The target was dTDP-glucose 4,6-dehydratase from Pseudomonadota, shown here in a sequence that may cover only one domain: MILVTGGAGFIGANFVHDWLAAGDEPAVNLDKLTYAGNLGNLEGLADDARHEFVRGDIGDRALVESLLARHRPRAIVNFAAESHVDRSIHGPAEFIATNVVGTFTLLDATRAWWAQLPAPERDAFRFLHVSTDEVYGSLGPDDPAFSETTPYAPNSPYSASKAGSDHLVRAYHHTYGLPVLTTNCSNNYGPRQFPEKLIPLMIVNALAGKPLPVYGDGRNVRDWLYVGDHCTAIRTVLAGGRPGETYNVGGNAEMKNLDVVHTLCAILGELVPGRDYAAQITYVKDRPGHDRRYAIDARKIRRELAWSPAETFATGMRRTVRWYLDHARWLDAVTSGEYQKWISLNYQGA

The starting design was a minibinder of 91 residues: HKSLSERIVEEMEEIFKDSENDEELVARLFELLKKALKEIEDDDDDDDDDEDIEVMARAFLKFLKKAANIPGAKRLAKAFLEFFKDFFKAS

Computed backbone of the complex, before any changes:
């Protein structure tokens, strides 16, 4: 059995769904549920006896210790990170610092428990930490893509907190021998991504006949990773990664934002005909200090673990658009107050 | 004309360089962060940098209280120092 932390978030929920679909191994899912749409991400899992949901925070040491003692997981997969929603409750520095201290709490509770395990279980145990290519910084147009040897240079308080958590994970391996694995992923897209992000925001606006805002000249570059491929990469790294190592995970889809929007418009034209979605594109003033290019070199995971993405951007985007079209109730809930009502009806007193 | 955050980082780096053992290192970092918080409290100038330093110093103190009883506290504190440095550089 595995312990998943942050498994009600975008990536974590897709991972839990895919984990239970691919095999029989149970998962315990620890999430603090700080945003209304997160619980909707677990829809369909309430009836699965292999999934146990625990509402709580990785910063609660007593809770983490009780889960480790009770379940004795063979692995932890740590997705726990701040959502953008939590920033509305606290100042950015407090929110970010609390997250780094929470990661430390999870690591140390795990280390103390892991050190007491019998040798077979201790040697088989893995702590997989999910991080981001934003820790590497930004690239000029002609710079080589980020490799696992690229020095960390985070350019935002959020990416600095991820880098801080990564430093702690690395320190626990080097200091105590805790068998850690780190993945640095590119920009995720797919089912259950909240509509404050580019792709789901554009889907919502396109279908509503609203402007599709493109910042600046639309030449900002990201690598796009379908979330289903990210989940298979995480399973691959968990199964075969070398303890202490970092593996970049990319979608092989380095694209300008304008090209992303045009691809989306073309797919929408096929799936929901009757409107010229590309005509809704609107250029808006770019914000100062935006990173112009992220690109990730994922040759290590391909070479060492035989992993590569299964989706192209076109196939992954089509799956994504179809998911949003088929899940209007989910989308309505995360864009309105319906999540609050659903929590009250289904999880009162939690 | 160094900022408060730059002065704090320089003093922390000196502590890492000069301390003989983890116990001394933790104690000196603890006292430095408490002094920094007192300096901010006594300063009536409510600027945004002071608020961020206060939050980060309190987080570092919370971390040190928990790390003090863990072997290898120097390496753990170094990891937090790198986070502290990156936060203020990125801000």
């Amino acid at each position: 059995m595995i312990l998943v932390t942050g498994g009600a978030g975008f990536i974590g929920a897709n991972f839990v769904h895919d984990w239970l679909a691919a095999g029989d191994e149970p998962a315990v899912n620890l999430d603090k549920l700080t945003y209304a749409g997160n619980l909707g991400n677990l829809e369909g899992l309430a009836d699965d006896a292999r999934h146990e949901f625990v509402r709580g925070d990785i910063g609660d040491r007593a809770l983490v210790e009780s889960l480790l003692a009770r379940h004795r997981p063979r692995a932890i997969v740590n997705f726990a990170a701040e959502s953008h929603v939590d920033r509305s409750i606290h100042g950015p520095a407090e929110f970010i610092a609390t997250n780094v201290v929470g990661t430390f709490t999870l690591l140390d509770a795990t280390r103390a428990w892991w050190a007491q395990l019998p040798a077979p279980e201790r040697d088989a145990f893995r702590f997989l930490h999910v991080s981001t290519d934003e820790v590497y910084g930004s690239l000029g147009p002609d710079d080589p893509a980020f490799s696992e040897t690229t020095p960390y240079a985070p350019n935002s308080p959020y990416s600095a907190s991820k880098a801080g958590s990564d430093h702690l994970v690395r320190a626990y391996h080097h200091t105590y021998g805790l068998p850690v694995l780190t993945t640095n992923c590119s920009n995720n897209y797919g089912p259950r991504q909240f509509p404050e992000k580019l792709i789901p925001l554009m889907i919502v606006n396109a279908l509503a006949g609203k402007p599709l805002p493109v910042y600046g000249d639309g030449r900002n570059v990201r690598d796009w990773l379908y979330v289903g491929d990210h989940c298979t990469a995480i399973r691959t790294v968990l199964a075969g990664g070398r303890p202490g190592e970092t593996y970049n995970v990319g979608g092989n889809a380095e694209m300008k934002n304008l090209d992303v929007v045009h691809t989306l418009c073309a797919i929408l034209g096929e799936l929901v005909p009757g409107r010229d979605y590309a005509a809704q594109i609107t250029y808006v003033k770019d914000r100062p200090g935006h990173d112009r290019r992220y690109a990730i070199d994922a040759r290590k995971i391909r070479r060492e673990l035989a992993w590569s993405p299964a989706e192209t951007f076109a196939t992954g985007m089509r799956r994504t658009v179809r998911w949003y079209l088929d899940h209007a109730r989910w989308l309505d809930a995360v864009t309105s107050g319906e999540y609050q009502k659903w929590i009250s009806l289904n999880y009162q007193g939690a | 004309h160094k900022s408060l955050s730059e002065r704090i980082v320089e003093e922390m780096e000196e502590i890492f360089k000069d301390s003989e053992n983890d116990e001394e290192l933790v104690a000196r970092l603890f006292e430095l962060l408490k002094k920094a918080l007192k300096e901010i409290e006594d300063d009536d100038d409510d600027d945004d940098d002071d608020e961020d330093i206060e939050v980060m110093a309190r987080a570092f103190l919370k971390f040190l209280k928990k790390a003090a009883n863990i072997p290898g506290a120097k390496r753990l504190a170094k990891a937090f120092l790198e986070f502290f440095k990156d936060f203020f550089k990125a801000s």

The site lay mainly on two target helices, one spanning A93 to R111 and the other P157 to Y176, and on the loop leading into the second. Much of it was nonpolar, including I96, V100, V101, F104 and L168, with polar residues such as D108, H167 and T175 nearby. The binder covered it with helices 3 and 4 and their connecting loop. All structures and outcomes described here were computed, and none was measured in an experiment.

The first design carried E82Q and was predicted to bind far better than the start. In binder helix 4, E82 had only grazed the target's H167, whereas Q82 packed against it. Glutamine keeps the length of glutamate but lacks its charge, so it may have settled against the histidine at a lower cost in shed water. This design became the running best.

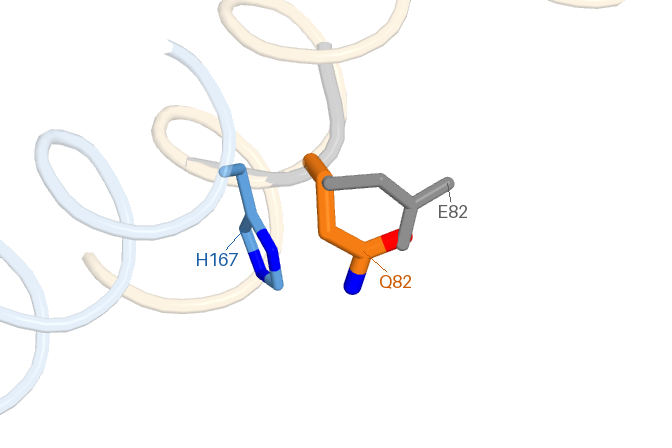
E82Q beside the target's H167, with the old side chain in gray, the new one in orange and the target in blue. Only one of the repeated predictions is pictured each time, with dashes for its possible hydrogen bonds; some don't hold up in repeat predictions, and the text doesn't count them.

With I70V, the design scored below the running best. From the binder's connecting loop, I70 had reached the target's F104, D108 and Y176, while valine kept only Y176. Being one carbon shorter, it probably could not span this patch, and the change was dropped.

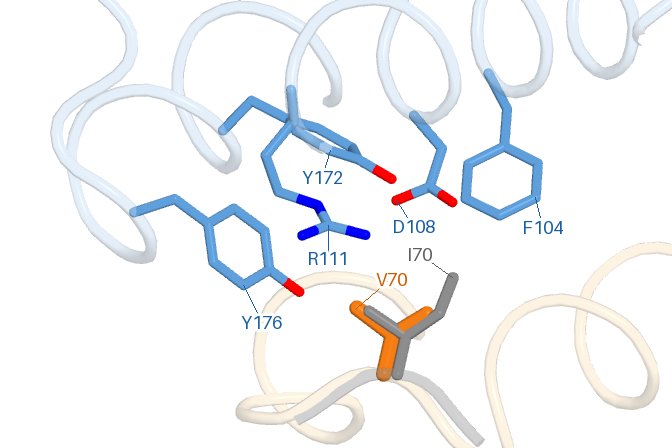
I70V with target residues F104, D108, R111, Y172 and Y176.

A79K was predicted to destabilize the complex severely. A79, in binder helix 4, had sat against the target's H167 and L168. The lysine variant could not be placed on the target with confidence, so its contacts were unknown. A long, charged side chain plausibly found no room where a methyl group had fitted.

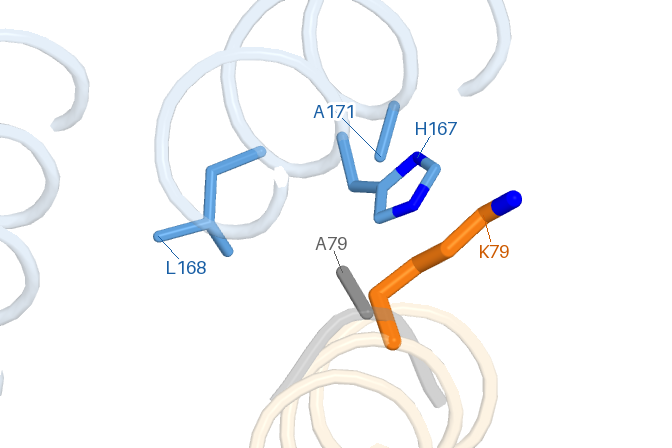
A79K with target residues H167, L168 and A171.

The predicted effect of F83Y was negative. F83, also in helix 4, lay between the two target helices, touching I96, A97 and V100 on one and A160, S161 and G164 on the other. Tyrosine kept these contacts and added a hydrogen bond to the backbone of A97, while the binder's F87 lost contact with the target's I96. The new bond apparently did not repay the cost of fitting a polar hydroxyl into a largely nonpolar pocket.

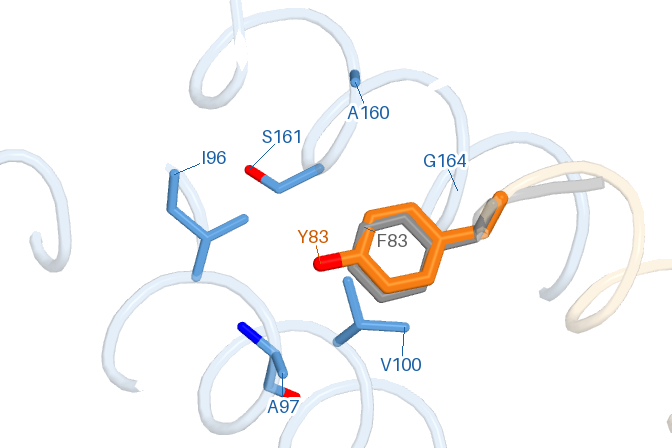
F83Y among target residues I96, A97, V100, A160, S161 and G164.

The design with I70L was predicted to bind better. Leucine retained isoleucine's contacts with the target's F104 and D108 and gave up Y176, against which the neighboring binder residue P71 now packed. Leucine is the same size as isoleucine but branches farther from the backbone, which may have let the loop sit more comfortably. Together with the valine result, this suggested that reaching F104 and D108 was the more useful role for position 70. The running best now held E82Q+I70L.

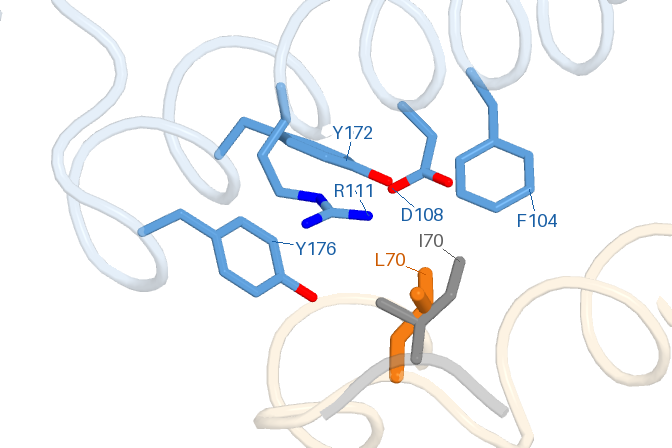
I70L with target residues F104, D108, R111, Y172 and Y176.

F83Y, tried on this new background, again scored below the running best. Tyrosine once more kept the contacts of phenylalanine and bonded to the backbone of the target's A97. This time the binder's F87 lost nothing, which pointed to the hydroxyl itself as the likelier problem.

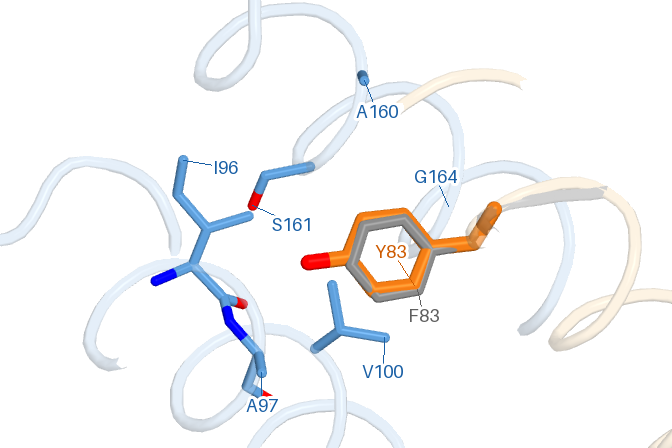
F83Y on the I70L background, with target residues I96, A97, V100, A160, S161 and G164.

For A67F, the predicted effect was strongly negative. A67, near the end of binder helix 3, had been just within reach of the target's F104. The new ring packed on F104, but the binder's F80 lost its contact with the target's V101. The added bulk may have wedged the surfaces apart, gaining local packing at the expense of the wider fit.

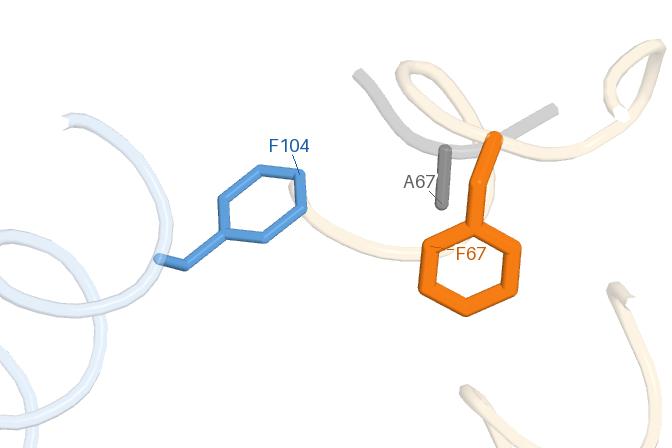
A67F beside the target's F104.

The F63W design was predicted to bind far worse. From binder helix 3, F63 had bridged the target's F104 and L168, one on each helix. Tryptophan touched only F104, and the binder's F80 took up the contact with L168. The larger ring probably did not fit the space that phenylalanine had filled, and the rearrangement did not appear to compensate.

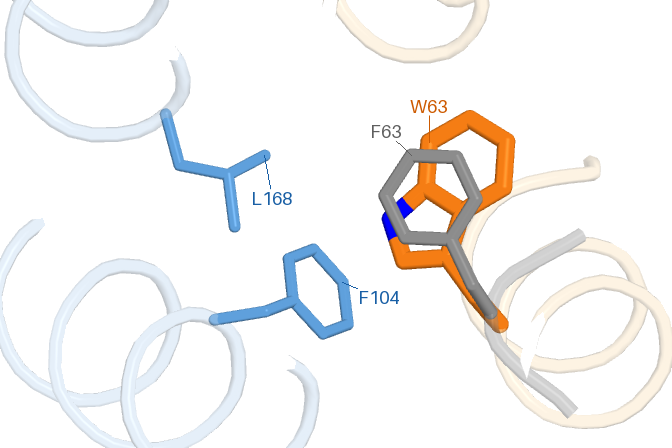
F63W with target residues F104 and L168.

N69K+D86E was predicted to stabilize the complex. Position 69, at the end of binder helix 3, had no persistent target contact as either asparagine or lysine. In helix 4, D86 had touched the target's P154, and the longer glutamate kept that contact while also packing on and hydrogen bonding to H167. The binder's F83 meanwhile lost contact with the target's S161. The extra reach to H167 was a plausible explanation, but neither change was tested alone, so the credit could not be divided. Both joined the running best.

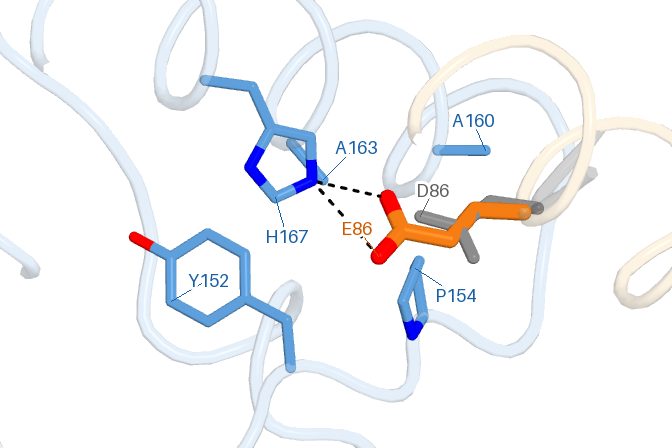
D86E with target residues Y152, P154, A160, A163 and H167.

A79L scored far below the running best. The binder's alanine had been nestled against the target's H167 and L168, and with leucine, as with lysine, no reliable binding arrangement emerged. Since a nonpolar replacement fared as poorly as a charged one, size was the likely common cause.

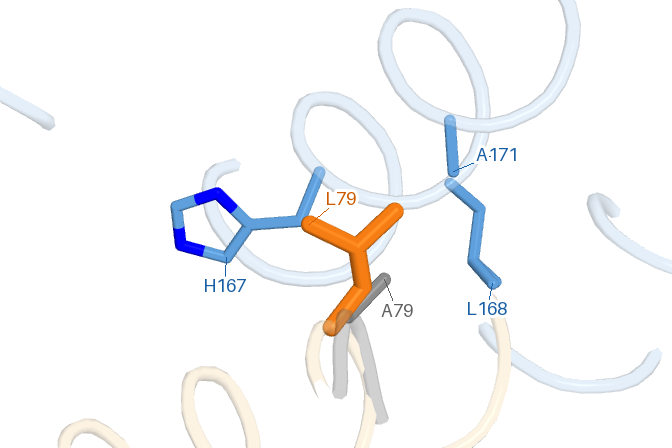
A79L laid onto the earlier design's pose, with target residues H167, L168 and A171.

E10D left predicted binding essentially unchanged. Neither acidic residue, in binder helix 1, made lasting contact with the target. The binder's L76 lost a contact with the target's A171 without evident cost, and the running best was retained.

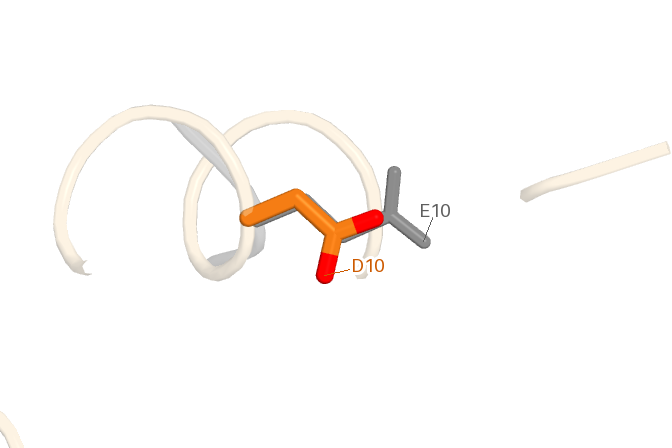
E10D, with no target residue close enough to be drawn.

The design combining I8Y+A59L was predicted to bind worse. Position 8, in binder helix 1, stayed clear of the target before and after. In helix 3, A59 had lightly brushed the target's A97 and V101, and leucine packed on A97. Elsewhere, the binder's F83 regained the target's S161, while its L76 lost A171. Leucine may have crowded the interface, or tyrosine may have disturbed the binder's own fold, but the paired changes left this unresolved.

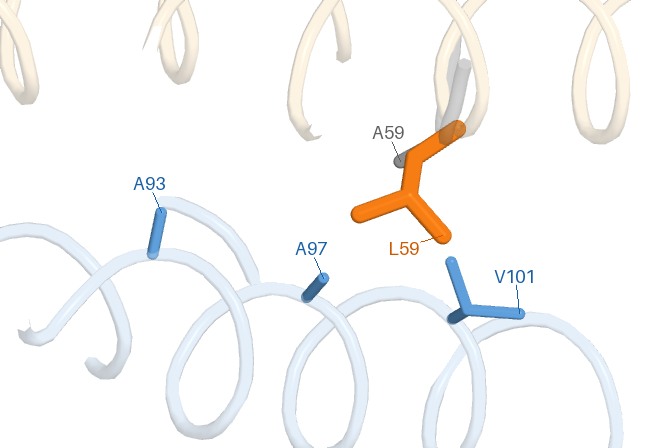
A59L with target residues A93, A97 and V101.

G72E had a large negative predicted effect. G72, in the binder's connecting loop, had scarcely met the target's T175. Glutamate packed against it and the binder's K62 gained a contact with the target's V101, but both R75 and L76 in helix 4 came away from the target's A171. Glycine permits backbone angles and close approaches that other residues do not, so replacing it may have shifted the start of helix 4.

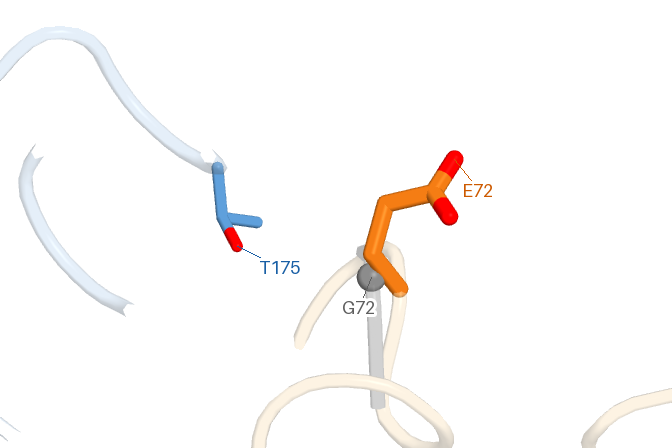
G72E beside the target's T175.

K66P+L76V was predicted to destabilize the complex greatly. In binder helix 3, proline still touched the target's F104, as lysine had. In helix 4, valine kept leucine's contacts with the target's Y172 and Y176 but lost A171, as did the binder's R75. Proline cannot donate a backbone hydrogen bond and tends to disrupt helices, while valine is shorter than leucine and less suited to a helix. Either or both could have been responsible.

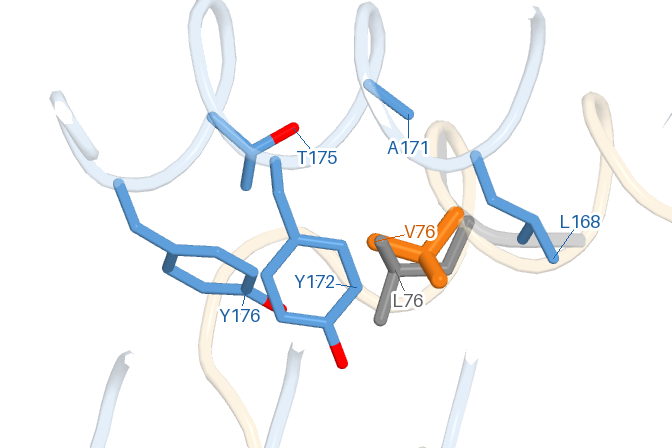
L76V with target residues L168, A171, Y172, T175 and Y176.

The best design overall carried N69K+I70L+E82Q+D86E. It was predicted to bind far better than the start, with a confidently modelled interface, and had this sequence: HKSLSERIVEEMEEIFKDSENDEELVARLFELLKKALKEIEDDDDDDDDDEDIEVMARAFLKFLKKAAKLPGAKRLAKAFLQFFKEFFKAS

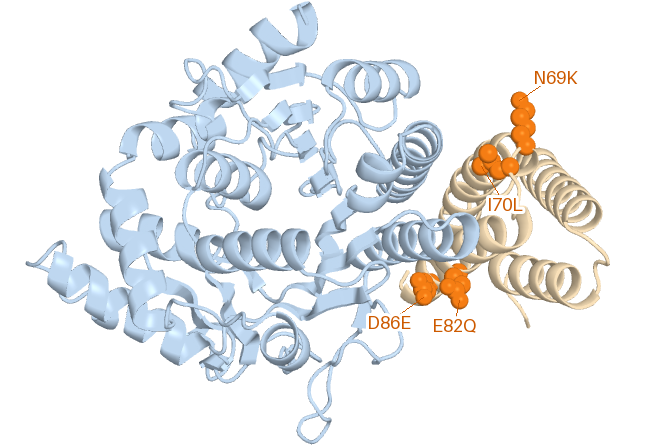
The whole final complex, with the target in pale blue, the binder in pale orange and the side chains that differ from the start as orange spheres.

Taken together, the predictions favored a closely fitted nonpolar core. Phenylalanine was preferred to tryptophan at binder position 63, bridging the target's F104 and L168, and to tyrosine at 83, between the target helices. At 70, leucine suited the target's F104 and D108 best of the residues tried. The binder's L76 against Y172 and Y176, R75 hydrogen bonding to H174 and T175, and F87 against A93, I96 and P157 also carried the modelled interface, though none was changed on its own. Around the target's H167, the predictions favored a neutral glutamine at binder position 82 and, less certainly, a glutamate at 86 long enough to form a hydrogen bond.

They also favored keeping the binder's A67, G72 and A79 small. The changes to avoid were added bulk at those positions, a larger ring at 63, a hydroxyl at 83 and a shorter side chain at 70, with more tentative evidence against a proline in helix 3. A new contact was not enough to improve predicted binding when it appeared to come at the expense of the surrounding fit.